The target was a proteinase inhibitor I42 chagasin domain-containing protein from Nocardia, or possibly one domain of it.

Target sequence: MTGVLAAAAGCAATADPAPVSPELGTEFTLAPGETVRLDGDRLVVSFGDVPADSRCPAGADCVWEGDATVVTEVTAGGQRSRSELHTNSRFATGVTVGGYRIDLVSLRPSPPADGAVPAGDYRADLLVTRA

Starting minibinder sequence: QNPPENIKMLGPNELEFELKGKNYLAVKEDGKLFLYDLDSDDPDDYREITKEELDKMLDAVVAQ

A model of the two together, with the target as the first chain:
Amino acid sequence: MTGVLAAAAGCAATADPAPVSPELGTEFTLAPGETVRLDGDRLVVSFGDVPADSRCPAGADCVWEGDATVVTEVTAGGQRSRSELHTNSRFATGVTVGGYRIDLVSLRPSPPADGAVPAGDYRADLLVTRA
Amino acid sequence: QNPPENIKMLGPNELEFELKGKNYLAVKEDGKLFLYDLDSDDPDDYREITKEELDKMLDAVVAQ
């Protein structure tokens, strides 16, 4: 006599939702080393690192707002390019690559008064539009 | 448009920059901004400036 194998009753804890692919024209956030696909996978954008950050610390009264450099990598049309985006509006805060405009909207957090933002704590808020 | 090599933030209160071949230091102290001529031998060769004036100088640095 064949026994029926009962599946173990697994109460599924809901799995974390899959990462949402942003649409063009909608702001999104990347942590260092993260990559996102946009425009039906025709565009790939990644946040590399922040090699320089001289921004005014939170709560400080600085001579100047400073600047941070955000390294991004963009793949469009099979071509890969590296861009340095800046937080200071006097410098390049965005780039046009392969028919897309990629803008750095903000970089969080601001530096602490007495040190540096740990590299893994950075969050880059980006916006991509069709150029 | 990368930041020009002739702007250097030395700390929250000090910004060094080169404009038209001259070297300047902007210093914030007690809520006031001072501009020093770094090429001068006179330690008193400085003046109080406004944030608007500093911003215009920095715009000129980027444009040169």
């Amino acid at each position: 006599m064949t026994g029926v194998l009962a599946a173990a009753a697994g109460c599924a804890a809901t799995a974390d939702p899959a990462p949402v692919s942003p649409e063009l024209g909608t702001e999104f956030t990347l942590a260092p080393g993260e990559t996102v696909r946009l425009d039906g996978d025709r565009l790939v954008v990644s946040f590399g690192d922040v090699p320089a950050d001289s921004r005014c610390p939170a709560g400080a009264d600085c001579v100047w707002e400073g600047d941070a450099t955000v390294v991004t990598e963009v793949t469009a049309g099979g071509q890969r390019s590296r861009s340095e985006l800046h937080t200071n509006s006097r410098f390049a805060t965005g780039v046009t690559v392969g028919g897309y405009r990629i803008d750095l909207v903000s970089l969080r957090p601001s530096p602490p008064a007495d040190g540096a933002v740990p590299a893994g704590d950075y969050r880059a808020d980006l916006l991509v539009t069709r150029a | 448009q990368n930041p020009p090599e002739n702007i250097k933030m030395l700390g929250p209160n000090e910004l060094e920059f080169e404009l038209k071949g001259k070297n300047y230091l902007a210093v914030k102290e007690d809520g006031k901004l001072f501009l020093y001529d770094l090429d001068s031998d006179d330690p008193d060769d400085y003046r109080e400036i406004t944030k608007e004036e500093l911003d215009k100088m920095l715009d000129a640095v980027v444009a040169q």

Every structure and binding outcome described here was predicted by computation rather than measured.

The first variant combined N13Y and D55A. The binder's Asn13, in a loop, had only grazed target Asp61 and Val63, while its helix residue Asp55 had lain against target Arg90 and formed a salt bridge with it. Relative to the starting design, predicted binding improved greatly, and this variant became the working design. Tyr13 rested against target Cys62, Ala55 scarcely reached Arg90, and binder Lys28 lost a hydrogen bond to the Cys62 backbone. The aromatic ring may have covered the target loop better than the small amide, but the two replacements' contributions could not be separated.

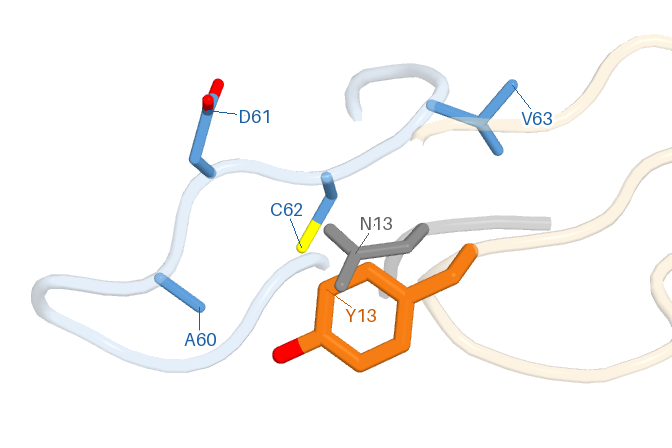
N13Y beside target Asp61, Cys62 and Val63, with the old side chain in gray, the new one in orange and target residues in blue. In every panel, a dashed line is a polar contact in that particular model; the text follows the consensus of the predictions, so the two can differ.

Binder Ala26, in the third strand, lay just within reach of target Val63. When A26V was introduced into the working design, modelled binding declined. Val26 packed against Val63 and binder Lys28 regained its hydrogen bond, but binder Tyr13 lost its contact with target Cys62. The branched side chain may have nudged the target loop away from the tyrosine.

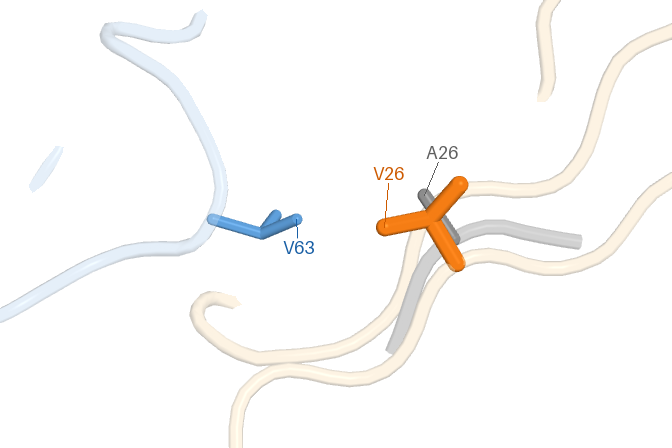
A26V shown with target Val63.

P3L altered a loop proline near the binder's amino terminus that had rested on target His86 and Phe91. The variant's computed affinity was on par with that of the working design, and the replacement was not kept. Leu3 retained only the Phe91 contact, while binder Val62 met target Arg90 and the Lys28 hydrogen bond returned. These small gains and losses may have cancelled.

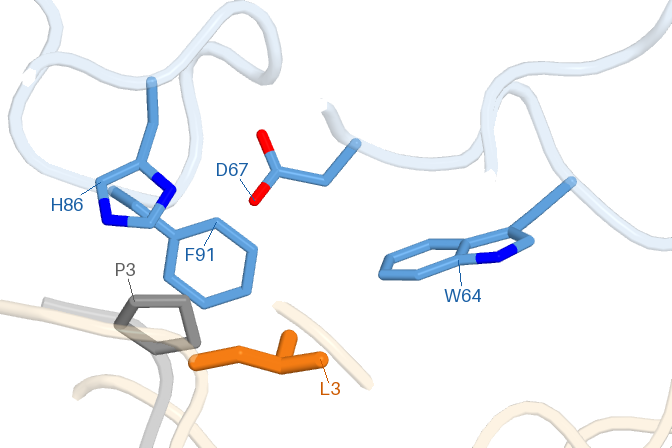
P3L among target Trp64, Asp67, His86 and Phe91.

Y13L exchanged the binder ring lying against target Cys62 for an aliphatic side chain. In the prediction, it disfavored complex formation relative to the working design. Leu13 merely brushed target Asp61 and Val63, much as asparagine had. Binder Met9 gained contact with target Ser54 and the Lys28 hydrogen bond reappeared, without making up the loss. This suggested that tyrosine contributed through its shape or reach, beyond hydrophobicity alone.

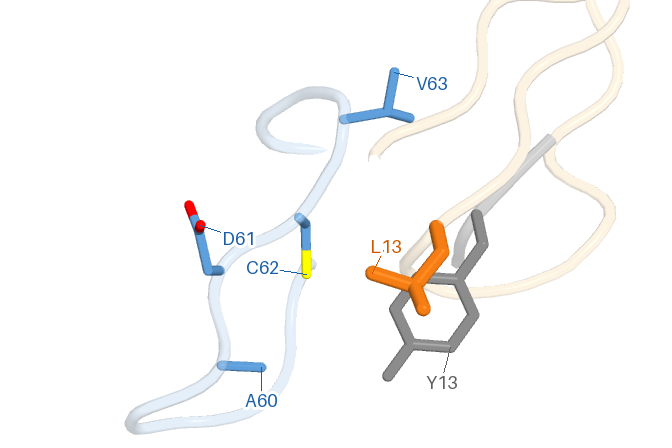
Y13L next to target Asp61, Cys62 and Val63.

D59P replaced the binder helix residue that formed a salt bridge with target Arg90. Compared with the working design, it was predicted to reduce affinity sharply. The binder could not be placed reliably on the target, so no new contacts could be read. Proline removes both the negative charge and a backbone hydrogen bond donor, and may therefore have cost the salt bridge while also disturbing the helix.

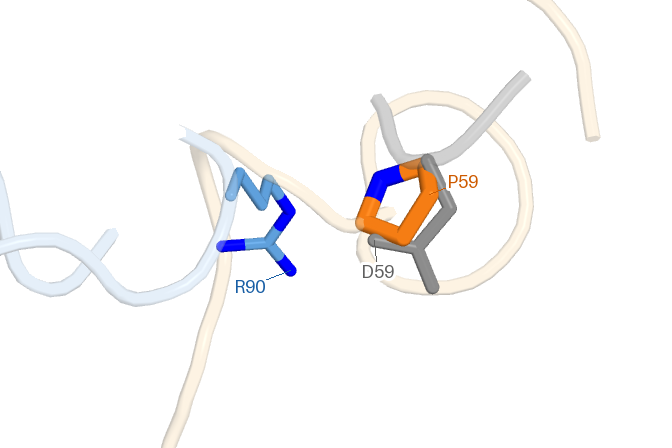
D59P laid onto the earlier design's pose, with target Arg90.

The next variant paired Q1Y with I7L. The binder's terminal Gln1 had shared a backbone hydrogen bond with target Ala92, and Ile7, in its first strand, had touched target Trp64 and Phe91. Predicted binding was essentially unchanged, and the working design was retained. Tyr1 kept the hydrogen bond, which requires no particular side chain. Leu7 contacted only Phe91, and binder Pro4 left that ring. Position 7 thus appeared to tolerate another hydrophobic residue of the same size, at least in this pairing.

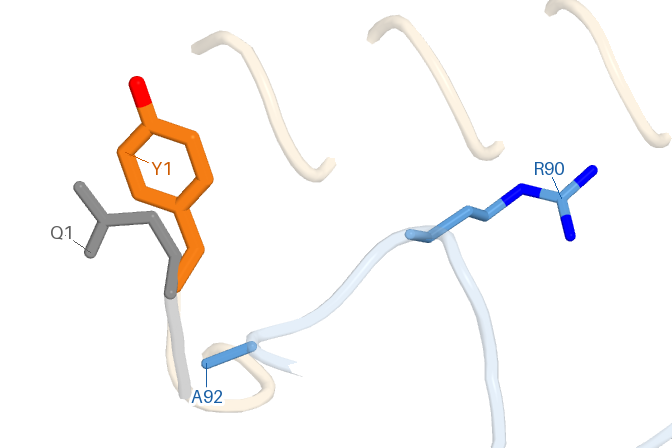
Q1Y near target Arg90 and Ala92.

The backbone of binder Pro12, in a loop, was hydrogen-bonded to that of target Val63. When P12D was introduced into the working design, modelled binding held steady, and the replacement was not carried forward. Asp12 preserved the bond and added contacts with target Pro57 and Cys62, while binder Lys28 recovered its hydrogen bond. Backbone position probably mattered more here than the side chain.

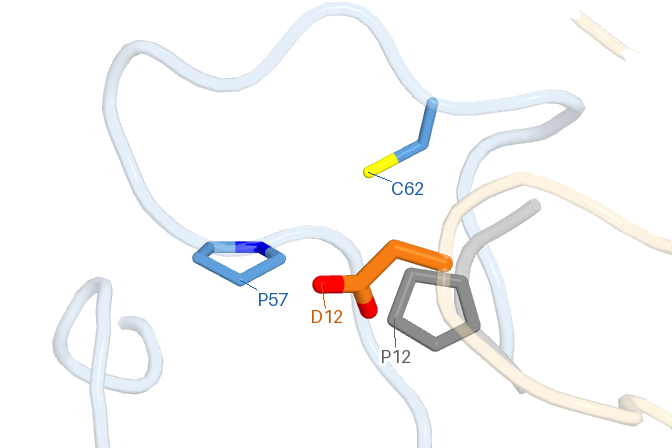
P12D alongside target Pro57 and Cys62.

I7E and P12S together changed the binder isoleucine lying on target Trp64 and Phe91 and the proline bonded to target Val63. Computed affinity fell far below that of the working design. Glu7 made no lasting contact, whereas Ser12 kept the backbone bond, touched target Cys62 and hydrogen-bonded to the backbone of target Ser54. Binder Pro3, Leu15 and Lys28 lost packing against target Phe91, Val63 and Cys62, respectively, although the Lys28 hydrogen bond returned. A charge facing two aromatic rings seemed the likelier cause, but neither replacement was tested alone.

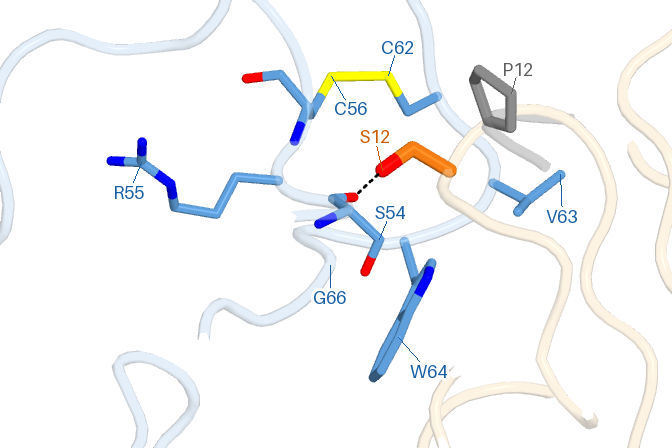
P12S with target Ser54, Cys62, Val63 and their neighbors.

L15R put arginine in the binder's second strand, where leucine had nestled against target Val63 and Trp64. By prediction, it strongly disfavored complex formation compared with the working design. No dependable bound arrangement emerged. Burying a charge is costly without a compensating partner, and this nonpolar patch probably offered none.

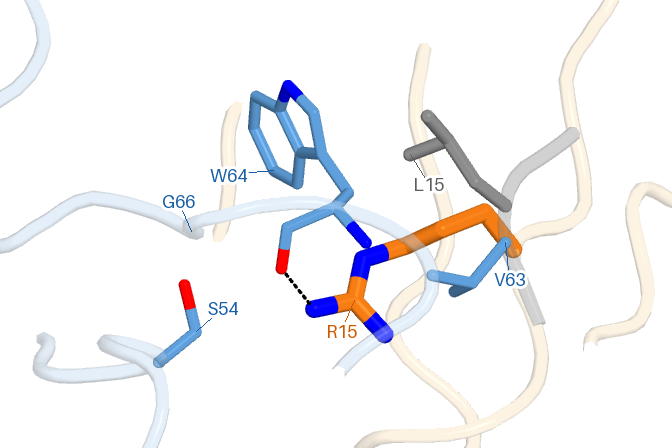
L15R in the vicinity of target Ser54, Val63 and Trp64.

K28E reversed the charge of a third-strand binder residue that lay along target Asp61, Cys62 and Val63 and formed a salt bridge with Asp61. Compared with the working design, it was predicted to reduce affinity greatly. The geometry of the complex became uncertain. The simplest interpretation was that attraction to Asp61 had turned into repulsion between two carboxylates.

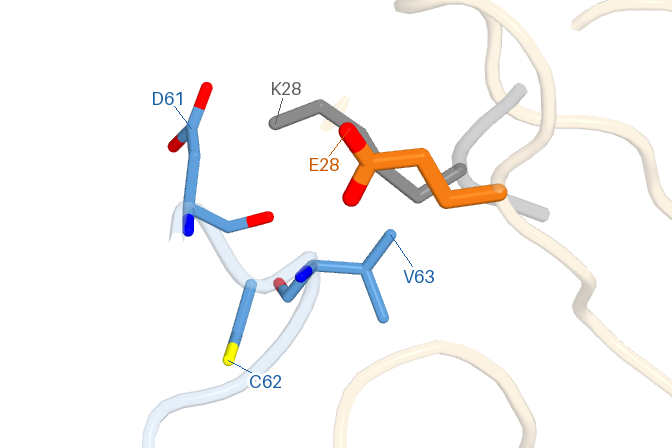
K28E shown with target Asp61, Cys62 and Val63.

A55E and V62L both fell in the binder's helix, where Ala55 had hardly touched target Arg90 and Val62 had leaned on target Phe91. Relative to the working design, predicted binding deteriorated. Glu55 formed a salt bridge with Arg90, Leu62 reached both Arg90 and Phe91, and the Lys28 hydrogen bond returned, yet binder Leu58 lost its contact with Arg90. The longer side chains may have displaced better packing, though which was responsible remained unclear.

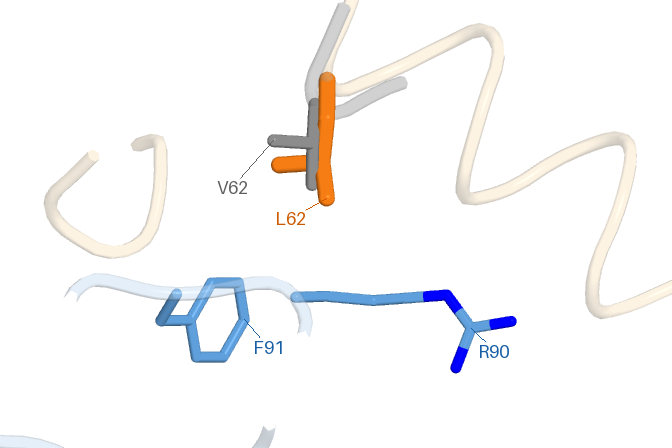
V62L beside target Arg90 and Phe91.

Binder Ile7 spanned target Trp64 and Phe91, and Leu33, in the binder's fourth strand, met target Val63. When I7V and L33Y were introduced into the working design, modelled binding declined steeply. Val7 reached only Trp64, and Tyr33 stayed on Val63. Binder Tyr13 came away from target Cys62 as Lys28 regained its hydrogen bond. Reduced reach at position 7, crowding at position 33, or both could have accounted for the decline.

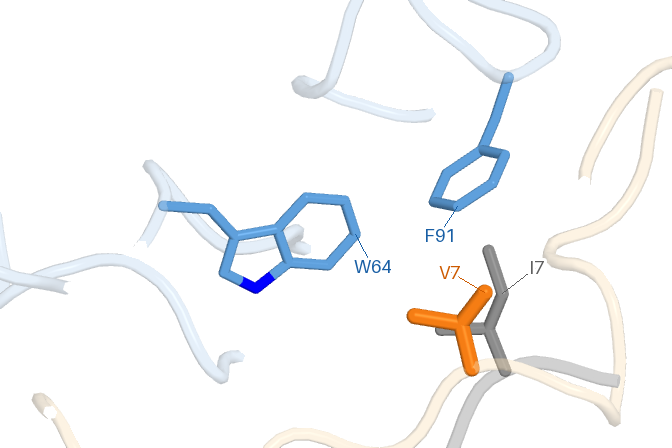
I7V with target Trp64 and Phe91.

K51H and V62Y changed two residues of the binder's helix. Lys51 had donated a hydrogen bond to the backbone of target Cys62, and Val62 had contacted target Phe91. The variant's computed affinity dropped far below that of the working design, and its placement on the target was unreliable. Histidine may have been too short to make the bond, or tyrosine too large for the space beside Phe91.

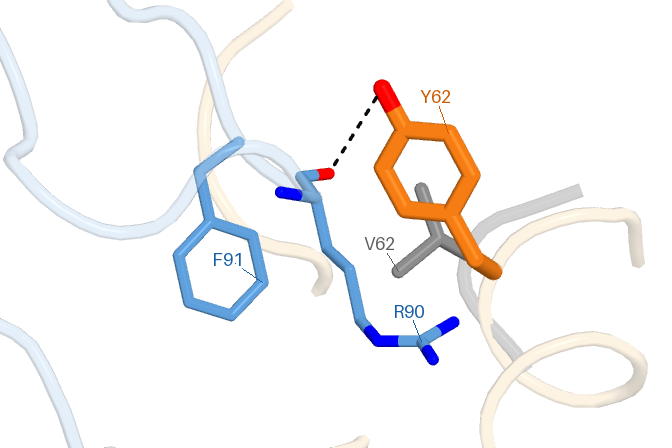
V62Y near target Arg90 and Phe91.

D59W substituted a large aromatic residue for the binder aspartate paired with target Arg90. It was expected to disfavor complex formation heavily relative to the working design. No well-defined complex was obtained. Since proline and tryptophan differ so much yet fared alike, the missing salt bridge was the most economical explanation for both.

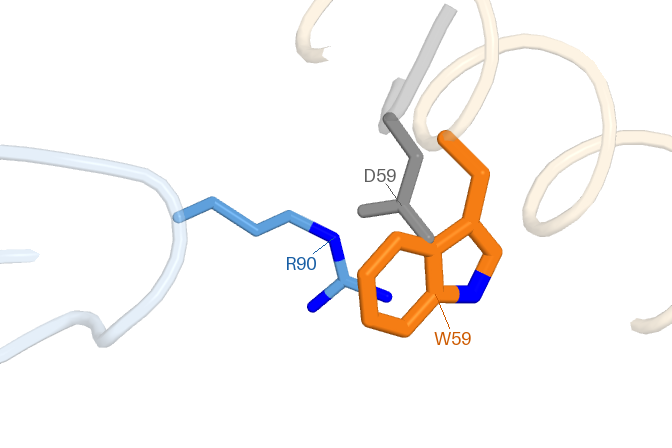
D59W shown with target Arg90.

P4F replaced a binder loop proline that sat against target Phe91. Compared with the working design, it was predicted to reduce affinity by a wide margin. Phe4 nevertheless touched target Trp64, Asp67 and Phe91, and binder Lys28 regained its hydrogen bond, so the contacts did not explain the result. Possibly the loop needed proline's rigidity, or the ring shielded Asp67 from water.

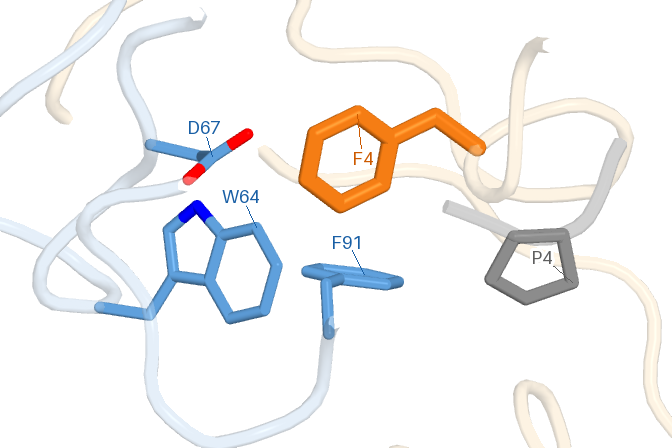
P4F among target Trp64, Asp67 and Phe91.

M9S shortened a first-strand binder residue that, in the working design, lay against target Trp64 and Asp67. Predicted binding improved greatly, and the variant became the new working design, carrying M9S along with N13Y and D55A. Ser9 only skimmed target Ser54 and Trp64. The Lys28 hydrogen bond to target Cys62 returned, but it had also done so in poorer variants and could not explain the gain alone. A small polar side chain may have relieved crowding or left Asp67 better hydrated.

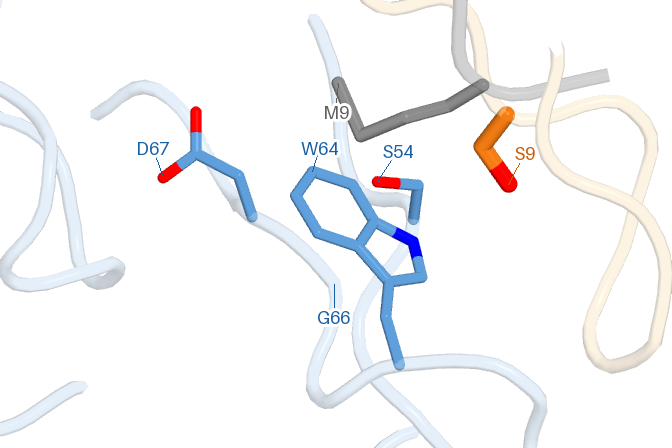
M9S next to target Ser54, Trp64 and Asp67.

Binder Leu15 still rested on target Val63 and Trp64, and binder Ala55 remained at the fringe of target Arg90. When L15W and A55Q were introduced into the new working design, modelled binding declined severely, leaving no trustworthy structure of the complex. Tryptophan may have overfilled a site suited to leucine, consistent with the result for the long arginine, although an effect of Gln55 could not be excluded.

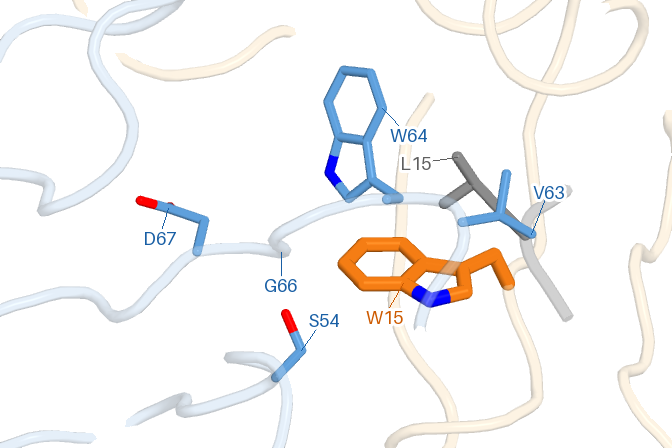
L15W with target Val63, Trp64 and surrounding residues.

Q1V was combined with L58Y. The binder's Gln1 now made only glancing contact with target Arg90, Phe91 and Ala92, whereas its helix residue Leu58 packed against target Trp64 and Arg90. Computed affinity was much lower than for the working design, and the binding orientation was unresolved. Given the earlier tolerance at position 1, the bulkier, more polar Tyr58 was the more plausible cause, though it was not isolated.

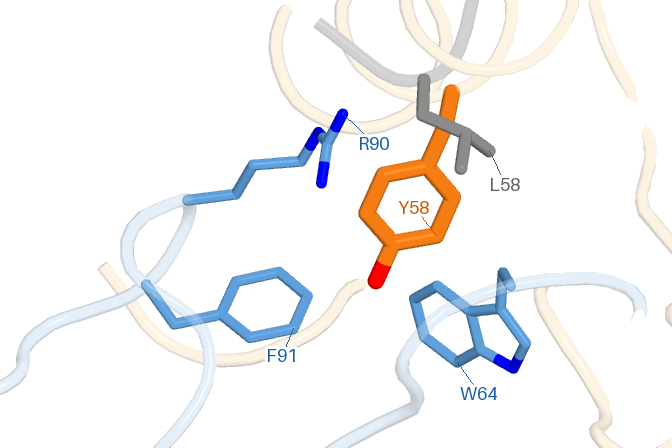
L58Y beside target Trp64, Arg90 and Phe91.

A55E was also paired with V62P, changing the binder alanine that grazed target Arg90 and the valine that lay on target Phe91. In the prediction, the pair strongly disfavored complex formation relative to the working design. Glu55 formed no salt bridge this time, and Pro62 had no consistent contact with the target, although binder Gln1 settled against target Ala92. Proline may have distorted the end of the helix and withdrawn it from Phe91, but its effect was not separated from that of Glu55.

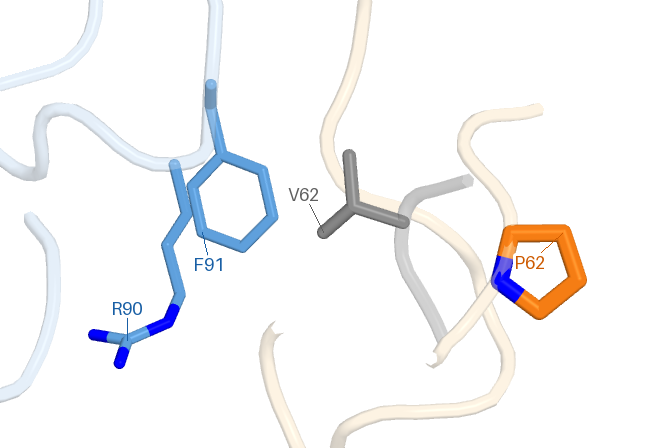
V62P alongside target Arg90 and Phe91.

The best design overall carried M9S, N13Y and D55A. It was predicted to bind far better than the starting design, and its interface was modelled with confidence.

Final sequence: QNPPENIKSLGPYELEFELKGKNYLAVKEDGKLFLYDLDSDDPDDYREITKEELAKMLDAVVAQ

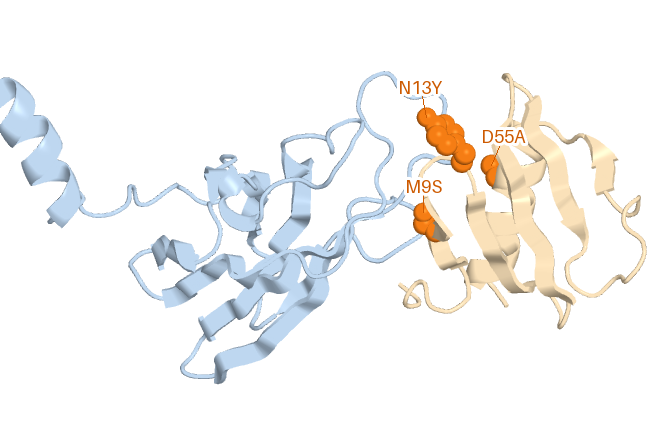
The whole final complex, with the target in pale blue, the binder in pale orange and the side chains that differ from the start as orange spheres.

Taken together, the predictions favored a binder that met target Val63, Trp64 and Phe91 with hydrophobic side chains of moderate size. Binder Pro4, Ile7, Leu15, Leu33, Leu54, Leu58 and Val62 supplied this surface. They also favored two complementary charges, binder Lys28 opposite target Asp61 and binder Asp59 opposite target Arg90, whereas a second acid at position 55 was dispensable. In the binder loop facing target Asp61 and Cys62, tyrosine was preferred to leucine at position 13, while position 12 accepted proline or aspartate and kept its backbone bond to target Val63. At position 9, small, polar serine was preferred to methionine.

The predictions argued against removing either remaining salt bridge, placing charge against the hydrophobic patch, or adding bulk at binder positions 4 and 26. Larger residues at positions 15, 33, 58 and 62, and proline in the helix, also appeared unfavorable, though most of that evidence came from paired replacements. Additional contacts alone were a poor guide to predicted affinity, which favored side chains matched in size and charge to the target surface they faced.